The target is a bacterial dinitrogenase iron-molybdenum cofactor biosynthesis domain-containing protein, possibly a single domain of it.

Target sequence: MKIAVPVKEKSLTSEVDDRFARAAFIAIYDIENETVEFLENEAIQAHGAGPKMVEALSKKGTNILIAKSVGQNAFTAINQTGIKVYLAKDGTAEENIKSVIEGTATELKEPRPSSH

Starting nanobody, numbered sequentially along the chain: EVQLVESGGGLVQTGGSLRLSCTASGSITRFYFIGWYRQVPGTQYELVAGIYRNGALTYEDSVKGRFTISRDNAKNTLYLQMNSLKPEDTGMYYCAGLIIGDFEMSWGQGTQVTVSS

Folding the sequences together gives this model.
């Protein structure tokens, strides 16, 4: 199982980025191998970045996305790929990954636009 | 597919002890994370205690020092030793965990714990 988390820095101790599609990095944690890969978001300022990011995550075999917000277009793309979305809490990527593994995170079942 | 079966619940007085058991139908080492959850009717599930595959432990703050989680891999059994029980510990206790390779947790049916004043 692979869990994706938008992050401000290339580390699992980084804070979760508020913006899924505009985050500089996405951490992809592999539970079985206990390894992490970081995806750099080169389209951070582009319109339509959400669906493009979802496609990139799907190509990496991502099963779960942890995010504070997901726009409507990105959420539509997520539903088409079968990626599940969990609502991120304030804190680190590692803390949020643990909450999903432990079953204490809340699944996001509809879009949650960013306040900005 | 792994099934989880809880036992050891019951009625106990404040200050008493109970030991919960959860037996897996297959190898318990297949769980990346396995733990005990409790629910009071009308509330969300609360993680009480859990064990990661690598042996790392987690406890809910209100049970630290009173409850002890342990695992016997040879018997495919997870235990929760509950000491110094309080009325607030009353609830349905579930064994649940995430199997390596699965996308959703596997849940037992639950065992009732009732702590009387």
């Amino acid at each position: 199982m692979k869990i994706a988390v938008p992050v401000k820095e290339k580390s699992l101790t980084s804070e979760v980025d508020d913006r899924f599609a505009r985050a500089a990095f996405i951490a992809i944690y592999d539970i079985e191998n206990e390894t992490v890969e970081f995806l750099e978001n080169e389209a951070i300022q582009a319109h339509g970045a959400g669906p493009k990011m979802v496609e990139a995550l799907s190509k990496k075999g991502t099963n779960i996305l942890i995010a504070k917000s997901v726009g409507q277009n990105a959420f539509t793309a997520i539903n088409q790929t079968g990626i599940k979305v969990y609502l991120a809490k304030d804190g680190t990527a590692e803390e949020n990954i643990k909450s999903v593994i432990e079953g204490t995170a809340t699944e996001l079942k509809e879009p949650r636009p960013s306040s900005h | 597919e792994v099934q989880l079966v809880e036992s050891g619940g019951g009625l106990v007085q404040t200050g008493g002890s109970l030991r919960l058991s959860c037996t897996a139908s297959g190898s318990i080492t297949r769980f990346y994370f396995i733990g005990w959850y409790r629910q009071v009717p009308g509330t969300q599930y609360e993680l009480v205690a859990g064990i990661y595959r690598n042996g790392a432990l987690t406890y809910e703050d209100s049970v630290k020092g009173r409850f002890t989680i342990s695992r016997d891999n040879a018997k495919n059994t997870l235990y929760l030793q509950m000491n110094s029980l309080k009325p607030e510990d009353t609830g349905m206790y579930y064994c649940a965990g995430l199997i390596i390779g699965d996308f959703e947790m596997s849940w037992g049916q639950g065992t009732q714990v009732t702590v009387s004043s």

All structures and changes in binding described here are computational predictions, and none has been checked by experiment.

## Variant 1: A56D/T58V/M105R

In the binder's CDR2, Ala56 makes no lasting contact and Thr58 only grazes target Glu102. Met105, in CDR3, brushes target Ile101, Glu102 and Gly103. The modelled interface improves, and this variant becomes the best design so far.

Arg105 hydrogen-bonds to the backbone of target Val100 and Ile101, Val58 rests against target Glu102, and Asp56 stays free. Binder Gly101 gains a backbone hydrogen bond to target Glu32, while binder Tyr32 loses its bond to target Tyr29. Arginine plausibly suits the exposed carbonyls at the end of a target helix, although the mutations are not tested separately.

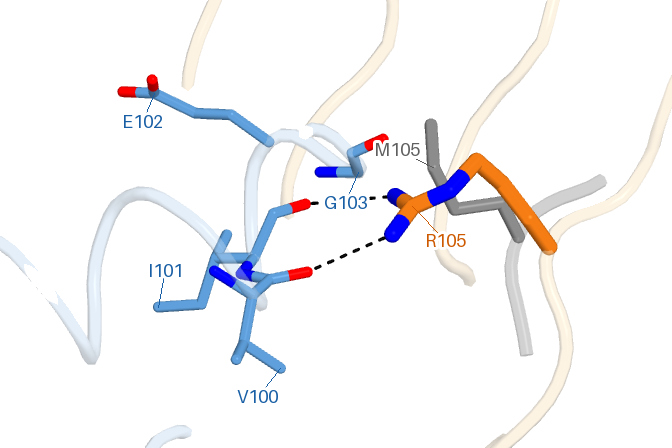
M105R beside target Val100, Ile101, Glu102 and Gly103, with the old side chain gray, the new one orange and target residues blue. Dashes in these pictures mark polar contacts in a single prediction; the discussion ignores those that don't recur across predictions.

## Variant 2: G101N/E104D

Within CDR3, Gly101 bonds through its backbone to target Glu32, and Glu104 forms a salt bridge with target Lys84. The pair of mutations is predicted to be neutral, so variant 1 stays in place.

Asn101 only skims target Glu32, while Asp104 preserves the salt bridge. Either acidic side chain appears able to reach the lysine.

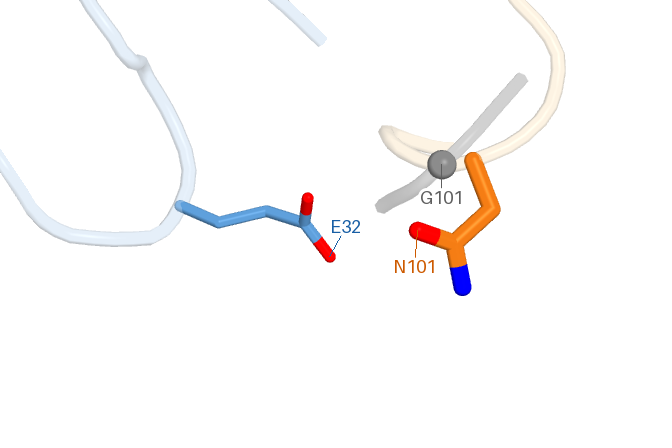
G101N next to target Glu32.

## Variant 3: F33I/I100R

Phe33, in CDR1, lies against target Ile101 and Glu102, and Ile100, in CDR3, against target Glu32. This variant is predicted to bind worse and is dropped.

Ile33 reaches the same partners, but binder Tyr32 and Tyr52 both lose target Ile101. Arg100 finds no stable partner, despite the nearby glutamate. The phenyl ring may help organize the neighboring aromatics in a way that isoleucine cannot.

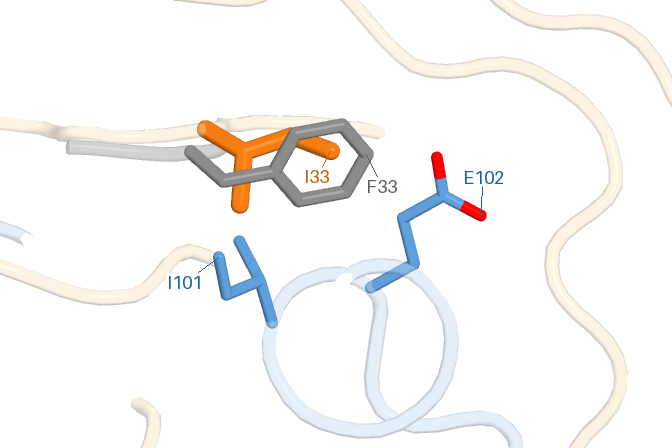
F33I with target Ile101 and Glu102.

## Variant 4: Y52F/D102K/R105Y

Tyr52, in CDR2, touches target Ile101 and Glu102 and hydrogen-bonds to the latter. Binder Asp102 grazes target Met1, and Arg105 bonds to the backbone of target Val100 and Ile101. The modelled interface deteriorates sharply, and the variant is discarded.

Phe52 keeps its packing and adds target Lys98, but lacks the hydroxyl needed to bond to Glu102. Lys102 remains marginal, and Tyr105 bonds to the backbone of target Val100, Ile101 and Gly103. Elsewhere, binder Glu104 loses its salt bridge. The missing polar interactions may outweigh the added contacts.

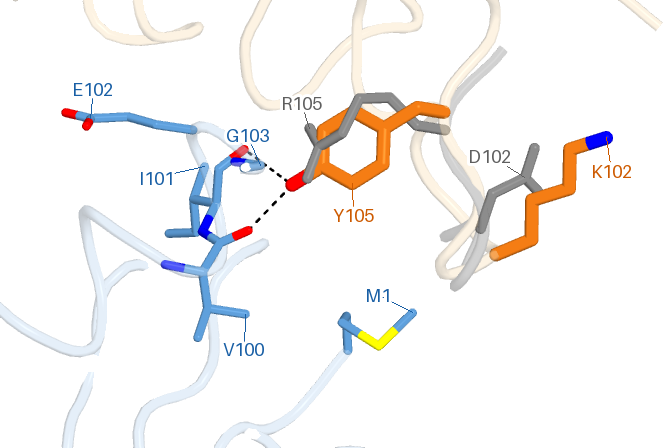
R105Y and D102K among target Met1, Val100, Ile101, Glu102 and Gly103.

## Variant 5: F33S/L98E/R105M

Binder Phe33 covers target Ile101 and Glu102, Leu98 in CDR3 lightly touches target Met1 and Ile101, and Arg105 holds the target backbone. The combination is predicted to be severely damaging and is not kept.

The nanobody adopts a different pose. Ser33 is unengaged, Glu98 bonds to the backbone of target Gln72 through Ala74, and Met105 lies along target Ser69 through Gly71. Removing the ring and the arginine together probably leaves too little to hold the original site.

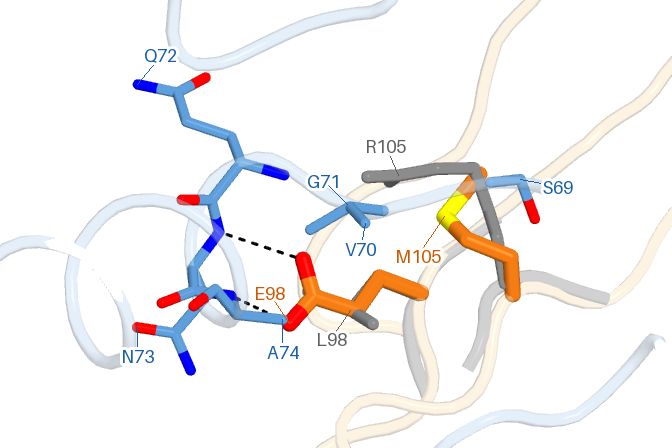
L98E and R105M near target Ser69 through Ala74, with the old binder laid onto the new pose.

## Variant 6: F33L/L98Y

Binder Phe33 sits against target Ile101 and Glu102, while Leu98 has only glancing contact with target Met1 and Ile101. Predicted binding is much worse, and variant 1 remains the best design so far.

Leu33 retains both partners and Tyr98 settles against target Met1, although binder Val58 leaves target Glu102. These contacts do not explain so large a decline.

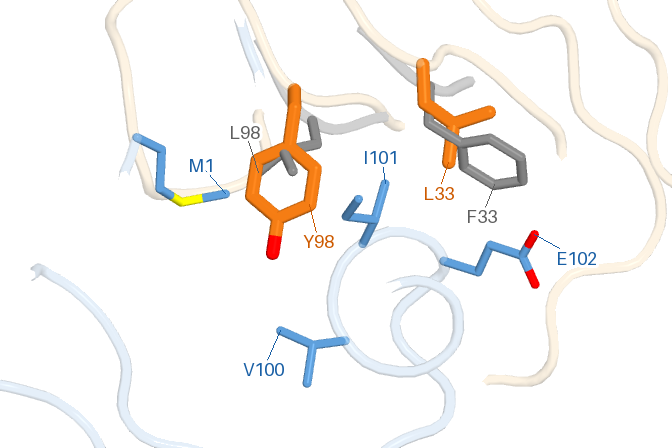
F33L and L98Y with target Met1, Val100, Ile101 and Glu102.

## Variant 7: Y32M/Y52F/F103V

Tyr32, in CDR1, contacts target Ile31 and Ile101. Binder Tyr52 bonds to target Glu102, and Phe103, in CDR3, rests on target Met1 and Asn63. Together the mutations are predicted to be deleterious, and they are set aside.

Met32 reaches only target Ile31, Phe52 again gives up the hydrogen bond, and Val103 moves to target Lys84. A looser hold on the target helix carrying Ile101 and Glu102 is a likely cause.

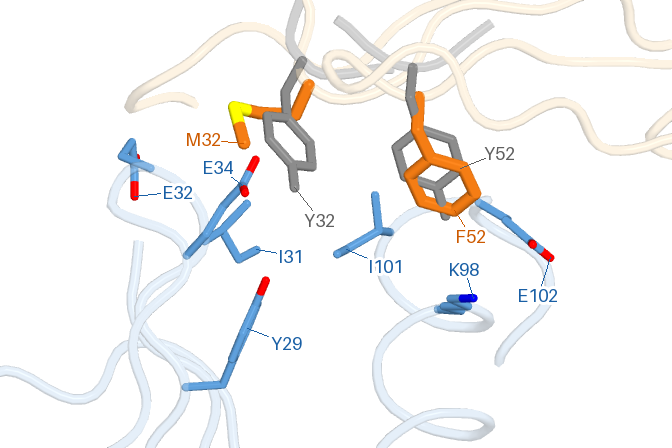
Y52F and Y32M with target Tyr29, Ile31, Glu32, Glu34, Lys98, Ile101 and Glu102.

## Variant 8: G101S/F103V/R105H

All of these lie in CDR3, where Gly101 bonds to target Glu32, Phe103 touches target Met1 and Asn63, and Arg105 bonds to the target backbone. The changes are predicted to be tolerated, without a gain, and are not carried forward.

Ser101 loses its contact, but Val103 fits among target Met1, Asn63, Ile64 and Lys84. His105 bonds to the backbone of target Ile101 and Gly103. Histidine may partly stand in for arginine as a donor, with gains and losses balancing across the loop.

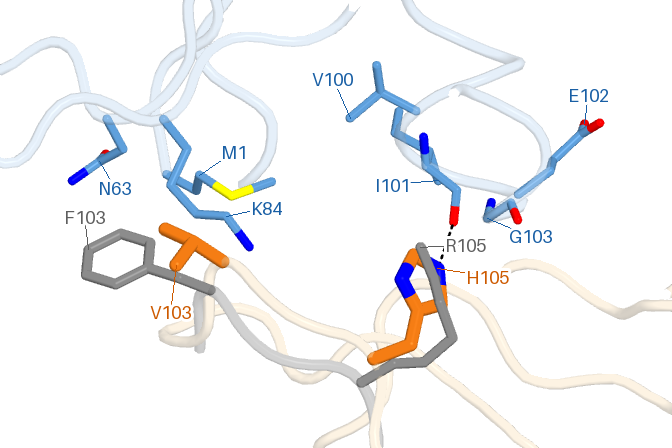
F103V and R105H with target Met1, Asn63, Lys84 and Val100 through Gly103.

## Variant 9: F33I/V58I

Binder Phe33 and Val58 both lean on target Glu102, and Phe33 also meets target Ile101. The modelled interface deteriorates, so neither mutation is retained.

The isoleucines preserve those contacts, yet binder Gly101 loses its bond to target Glu32 and Phe103 leaves target Met1. F33I is shared with variant 3, which suggests, without isolating the effect, that a branched chain replaces the flat ring poorly.

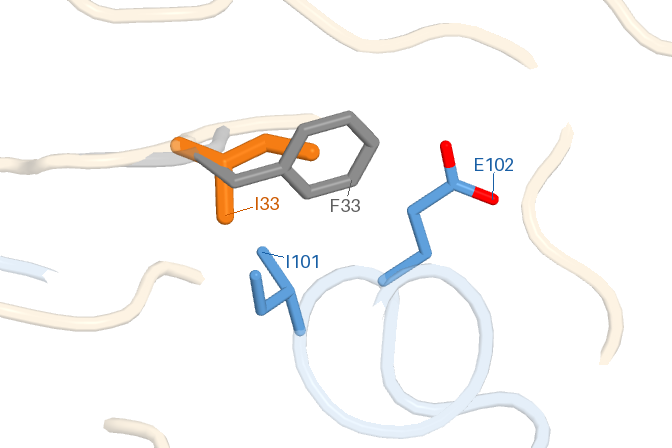
F33I against target Ile101 and Glu102.

## Variant 10: F33L/Y52F/R105K

Binder Phe33 and Tyr52 adjoin target Ile101 and Glu102, with Tyr52 bonding to the glutamate. Arg105 bonds to the backbone of target Val100 and Ile101. This variant is predicted to bind far worse and is rejected.

Leu33 keeps its partners, but Phe52 loses both Ile101 and the hydrogen bond, and Lys105 bonds only to Ile101. A new salt bridge from binder Asp56 to target Lys98 does not compensate. Individually conservative substitutions seem to add up when all of them face the same helix.

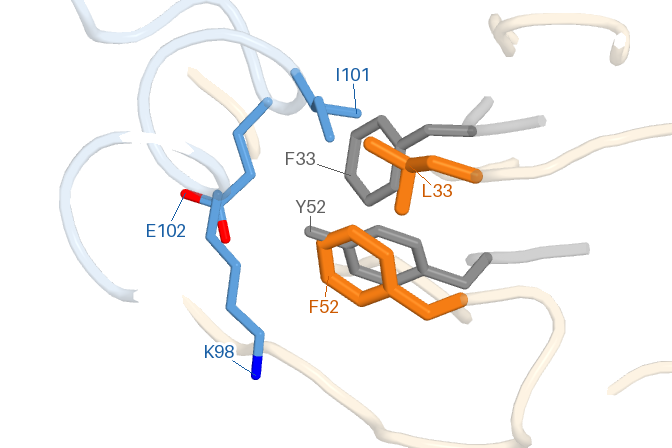
Y52F and F33L beside target Lys98, Ile101 and Glu102.

## Variant 11: Y32K/Y52L

Both binder tyrosines touch target Ile101, with Tyr32 also meeting target Ile31 and Tyr52 bonding to target Glu102. Their replacement is predicted to be highly damaging and is not adopted.

Lys32 forms a salt bridge with target Glu34 and bonds to the backbone of target Ile31, while Leu52 hardly reaches Ile101. An exposed charge pair is probably a poor exchange for aromatic cover of the isoleucine and the bond to Glu102.

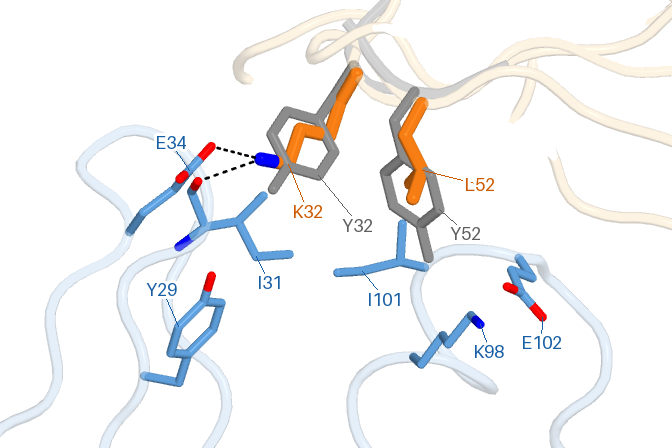
Y32K and Y52L with target Tyr29, Ile31, Glu34, Lys98, Ile101 and Glu102.

## Variant 12: L98H/R105L

Binder Leu98 skims target Met1 and Ile101, and Arg105 donates hydrogen bonds to the backbone of target Val100 and Ile101. The modelled interface deteriorates greatly, leaving variant 1 in place.

The pose shifts. His98 contacts target Ile101 and bonds to its backbone, whereas Leu105 merely brushes target Gly103. A leucine side chain cannot donate hydrogen bonds, which may be why the binder slips.

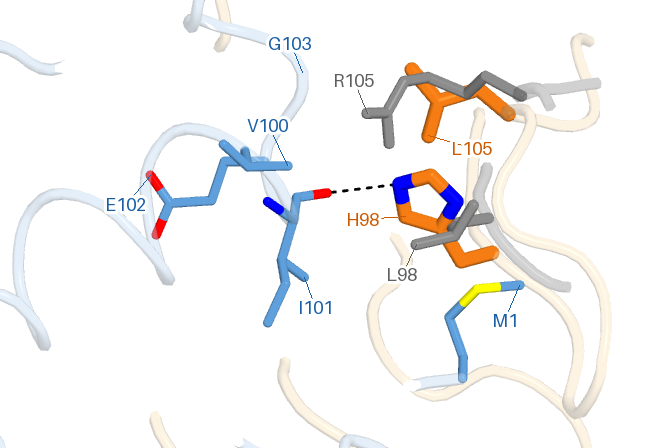
R105L and L98H near target Met1 and Val100 through Gly103.

## Variant 13: Y32G/F103V/E104P

Binder Tyr32 spans target Ile31 and Ile101, Phe103 meets target Met1 and Asn63, and Glu104 pairs with target Lys84. The set is predicted to be strongly deleterious and is discarded.

Gly32 and Pro104 make no persistent contact, Val103 touches only target Ile64, and binder Gly101 loses its bond to target Glu32. Since F103V was tolerated in variant 8, the missing ring and salt bridge are the likelier causes.

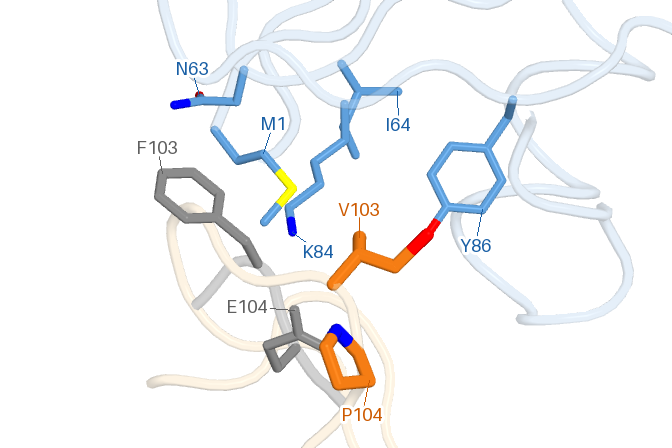
F103V and E104P with target Met1, Asn63, Ile64, Lys84 and Tyr86.

## Variant 14: I100P/G101N/F103V

In CDR3, Ile100 rests against target Glu32, Gly101 bonds to that same residue, and Phe103 touches target Met1 and Asn63. These mutations are predicted to be advantageous, giving a new best design so far.

Pro100 lies against target Ile31 and Glu32 and forms a main-chain hydrogen bond with the backbone of target Met1. Val103 nestles among target Asn63, Ile64 and Lys84, while Asn101 only grazes Glu32. Proline may stiffen the loop in a useful shape. The other mutations each appeared in a neutral variant, but no comparison isolates I100P.

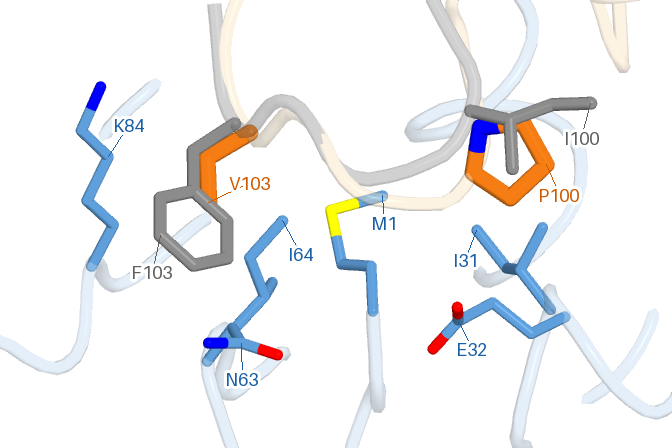
F103V and I100P with target Met1, Ile31, Glu32, Asn63, Ile64 and Lys84.

## Variant 15: V58R/D102N

Binder Val58 leans on target Glu102, and binder Asp102 lightly touches target Met1. The changes are predicted to be neutral, and variant 14 is retained.

Arg58 keeps the packing and adds a salt bridge with target Glu102, while Asn102 stays peripheral. The cost of ordering and desolvating an arginine may cancel what the bridge offers.

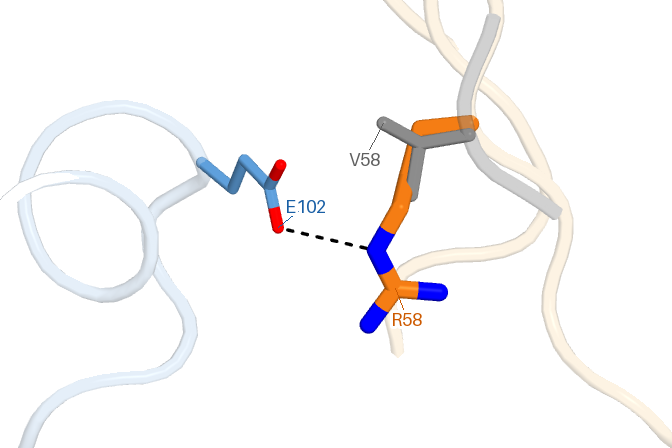
V58R next to target Glu102.

## Variant 16: Y32N/Y52G/R105G

Binder Tyr32 now bonds to target Tyr29 and Glu34 and contacts target Ile31 and Ile101. Tyr52 bonds to target Glu102, and Arg105 to the target backbone. The variant is predicted to bind much worse and is dropped.

No reliable pose emerges, so new contacts cannot be assigned. Stripping away these large side chains presumably removes much of the hold around target Ile101.

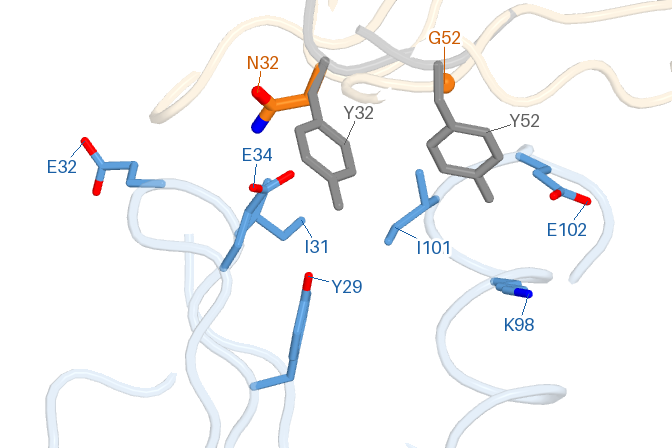
Y32N and Y52G laid onto the earlier design's pose, with target Tyr29, Ile31, Glu32, Glu34, Lys98, Ile101 and Glu102.

## Variant 17: I99K/N101H

In CDR3, Ile99 has no lasting target contact and Asn101 only brushes target Glu32. The pair is predicted to be beneficial and becomes the best design so far.

His101 both rests against target Glu32 and hydrogen-bonds to it, as its ring can supply a flat surface and a donor. Lys99 remains unengaged, and binder Leu98 loses target Met1. The histidine is the more evident explanation, though an indirect contribution from the lysine is possible.

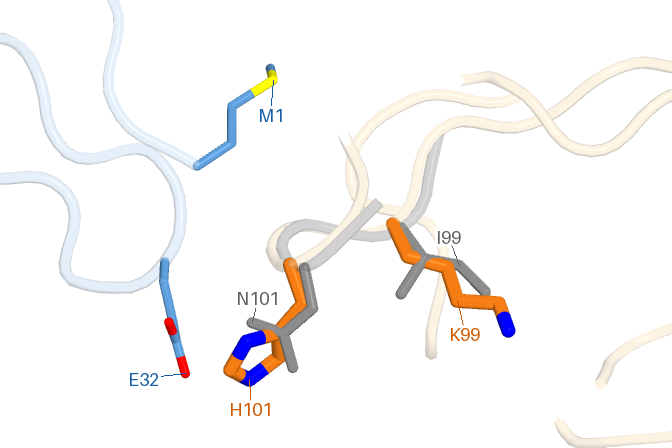
N101H and I99K near target Met1 and Glu32.

## Variant 18: F33L/Y52D/E104D

Binder Phe33 and Tyr52 cover target Ile101 and Glu102, Tyr52 also bonds to the glutamate, and Glu104 pairs with target Lys84. The modelled interface deteriorates markedly, and the mutations are not kept.

Asp104 maintains the salt bridge, as in variant 2. Leu33 and binder Tyr32 both lose target Ile101, and Asp52 disengages. Uncovering the isoleucine while placing a negative charge near target Glu102 probably accounts for the decline.

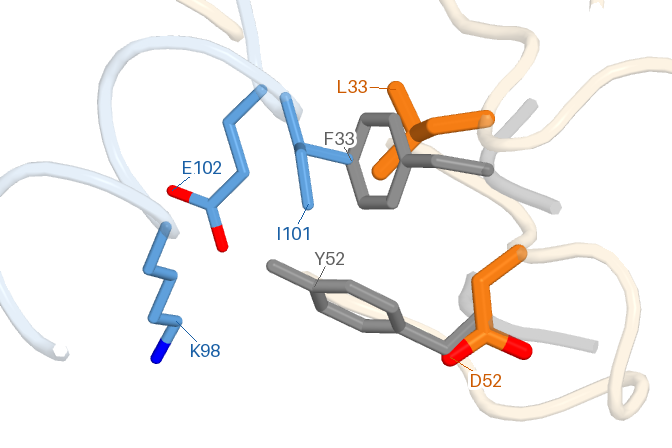
F33L and Y52D with target Lys98, Ile101 and Glu102.

## What the target wants from a binder

The best design overall is variant 17, which carries A56D/T58V/I99K/I100P/G101H/F103V/M105R relative to the start. It has a confidently modelled interface and is predicted to bind far better than the starting nanobody.

Final sequence: EVQLVESGGGLVQTGGSLRLSCTASGSITRFYFIGWYRQVPGTQYELVAGIYRNGDLVYEDSVKGRFTISRDNAKNTLYLQMNSLKPEDTGMYYCAGLKPHDVERSWGQGTQVTVSS

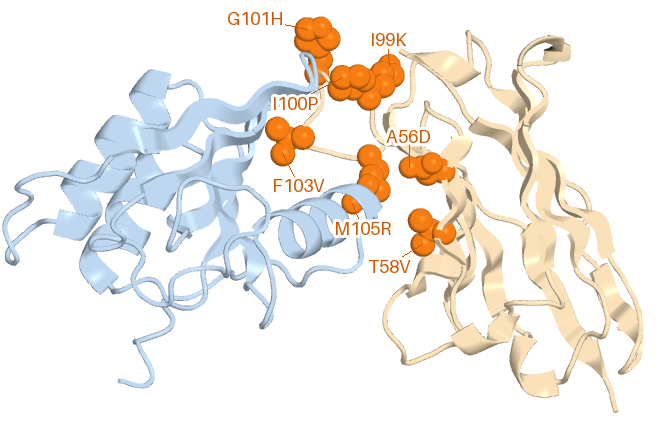
The whole final complex, with the target pale blue, the binder pale orange and side chains that differ from the start as orange spheres.

The predictions favor aromatic cover of target Ile101 by binder Tyr32, Phe33 and Tyr52. The tyrosine hydroxyls also bond to target Tyr29 and Glu102, respectively, and framework Tyr37 bonds to the backbone of that glutamate. Every variant altering position 32, 33 or 52 fares worse, although always in company with other mutations.

In CDR3, the models favor a hydrogen-bond donor at position 105 for the backbone at the end of the target helix. Arginine serves well and histidine appears tolerated, but a donor alone does not rescue the lysine and tyrosine variants. They also favor proline at 100 beside target Met1 and Ile31, histidine at 101 against target Glu32, a compact valine at 103 near target Asn63 and Ile64, and an acidic residue at 104 for target Lys84.

The changes to avoid, on these predictions, are shrinking the aromatic residues, removing the Tyr52 hydroxyl, putting an aliphatic residue at 105 and trading packing around target Ile101 for exposed salt bridges.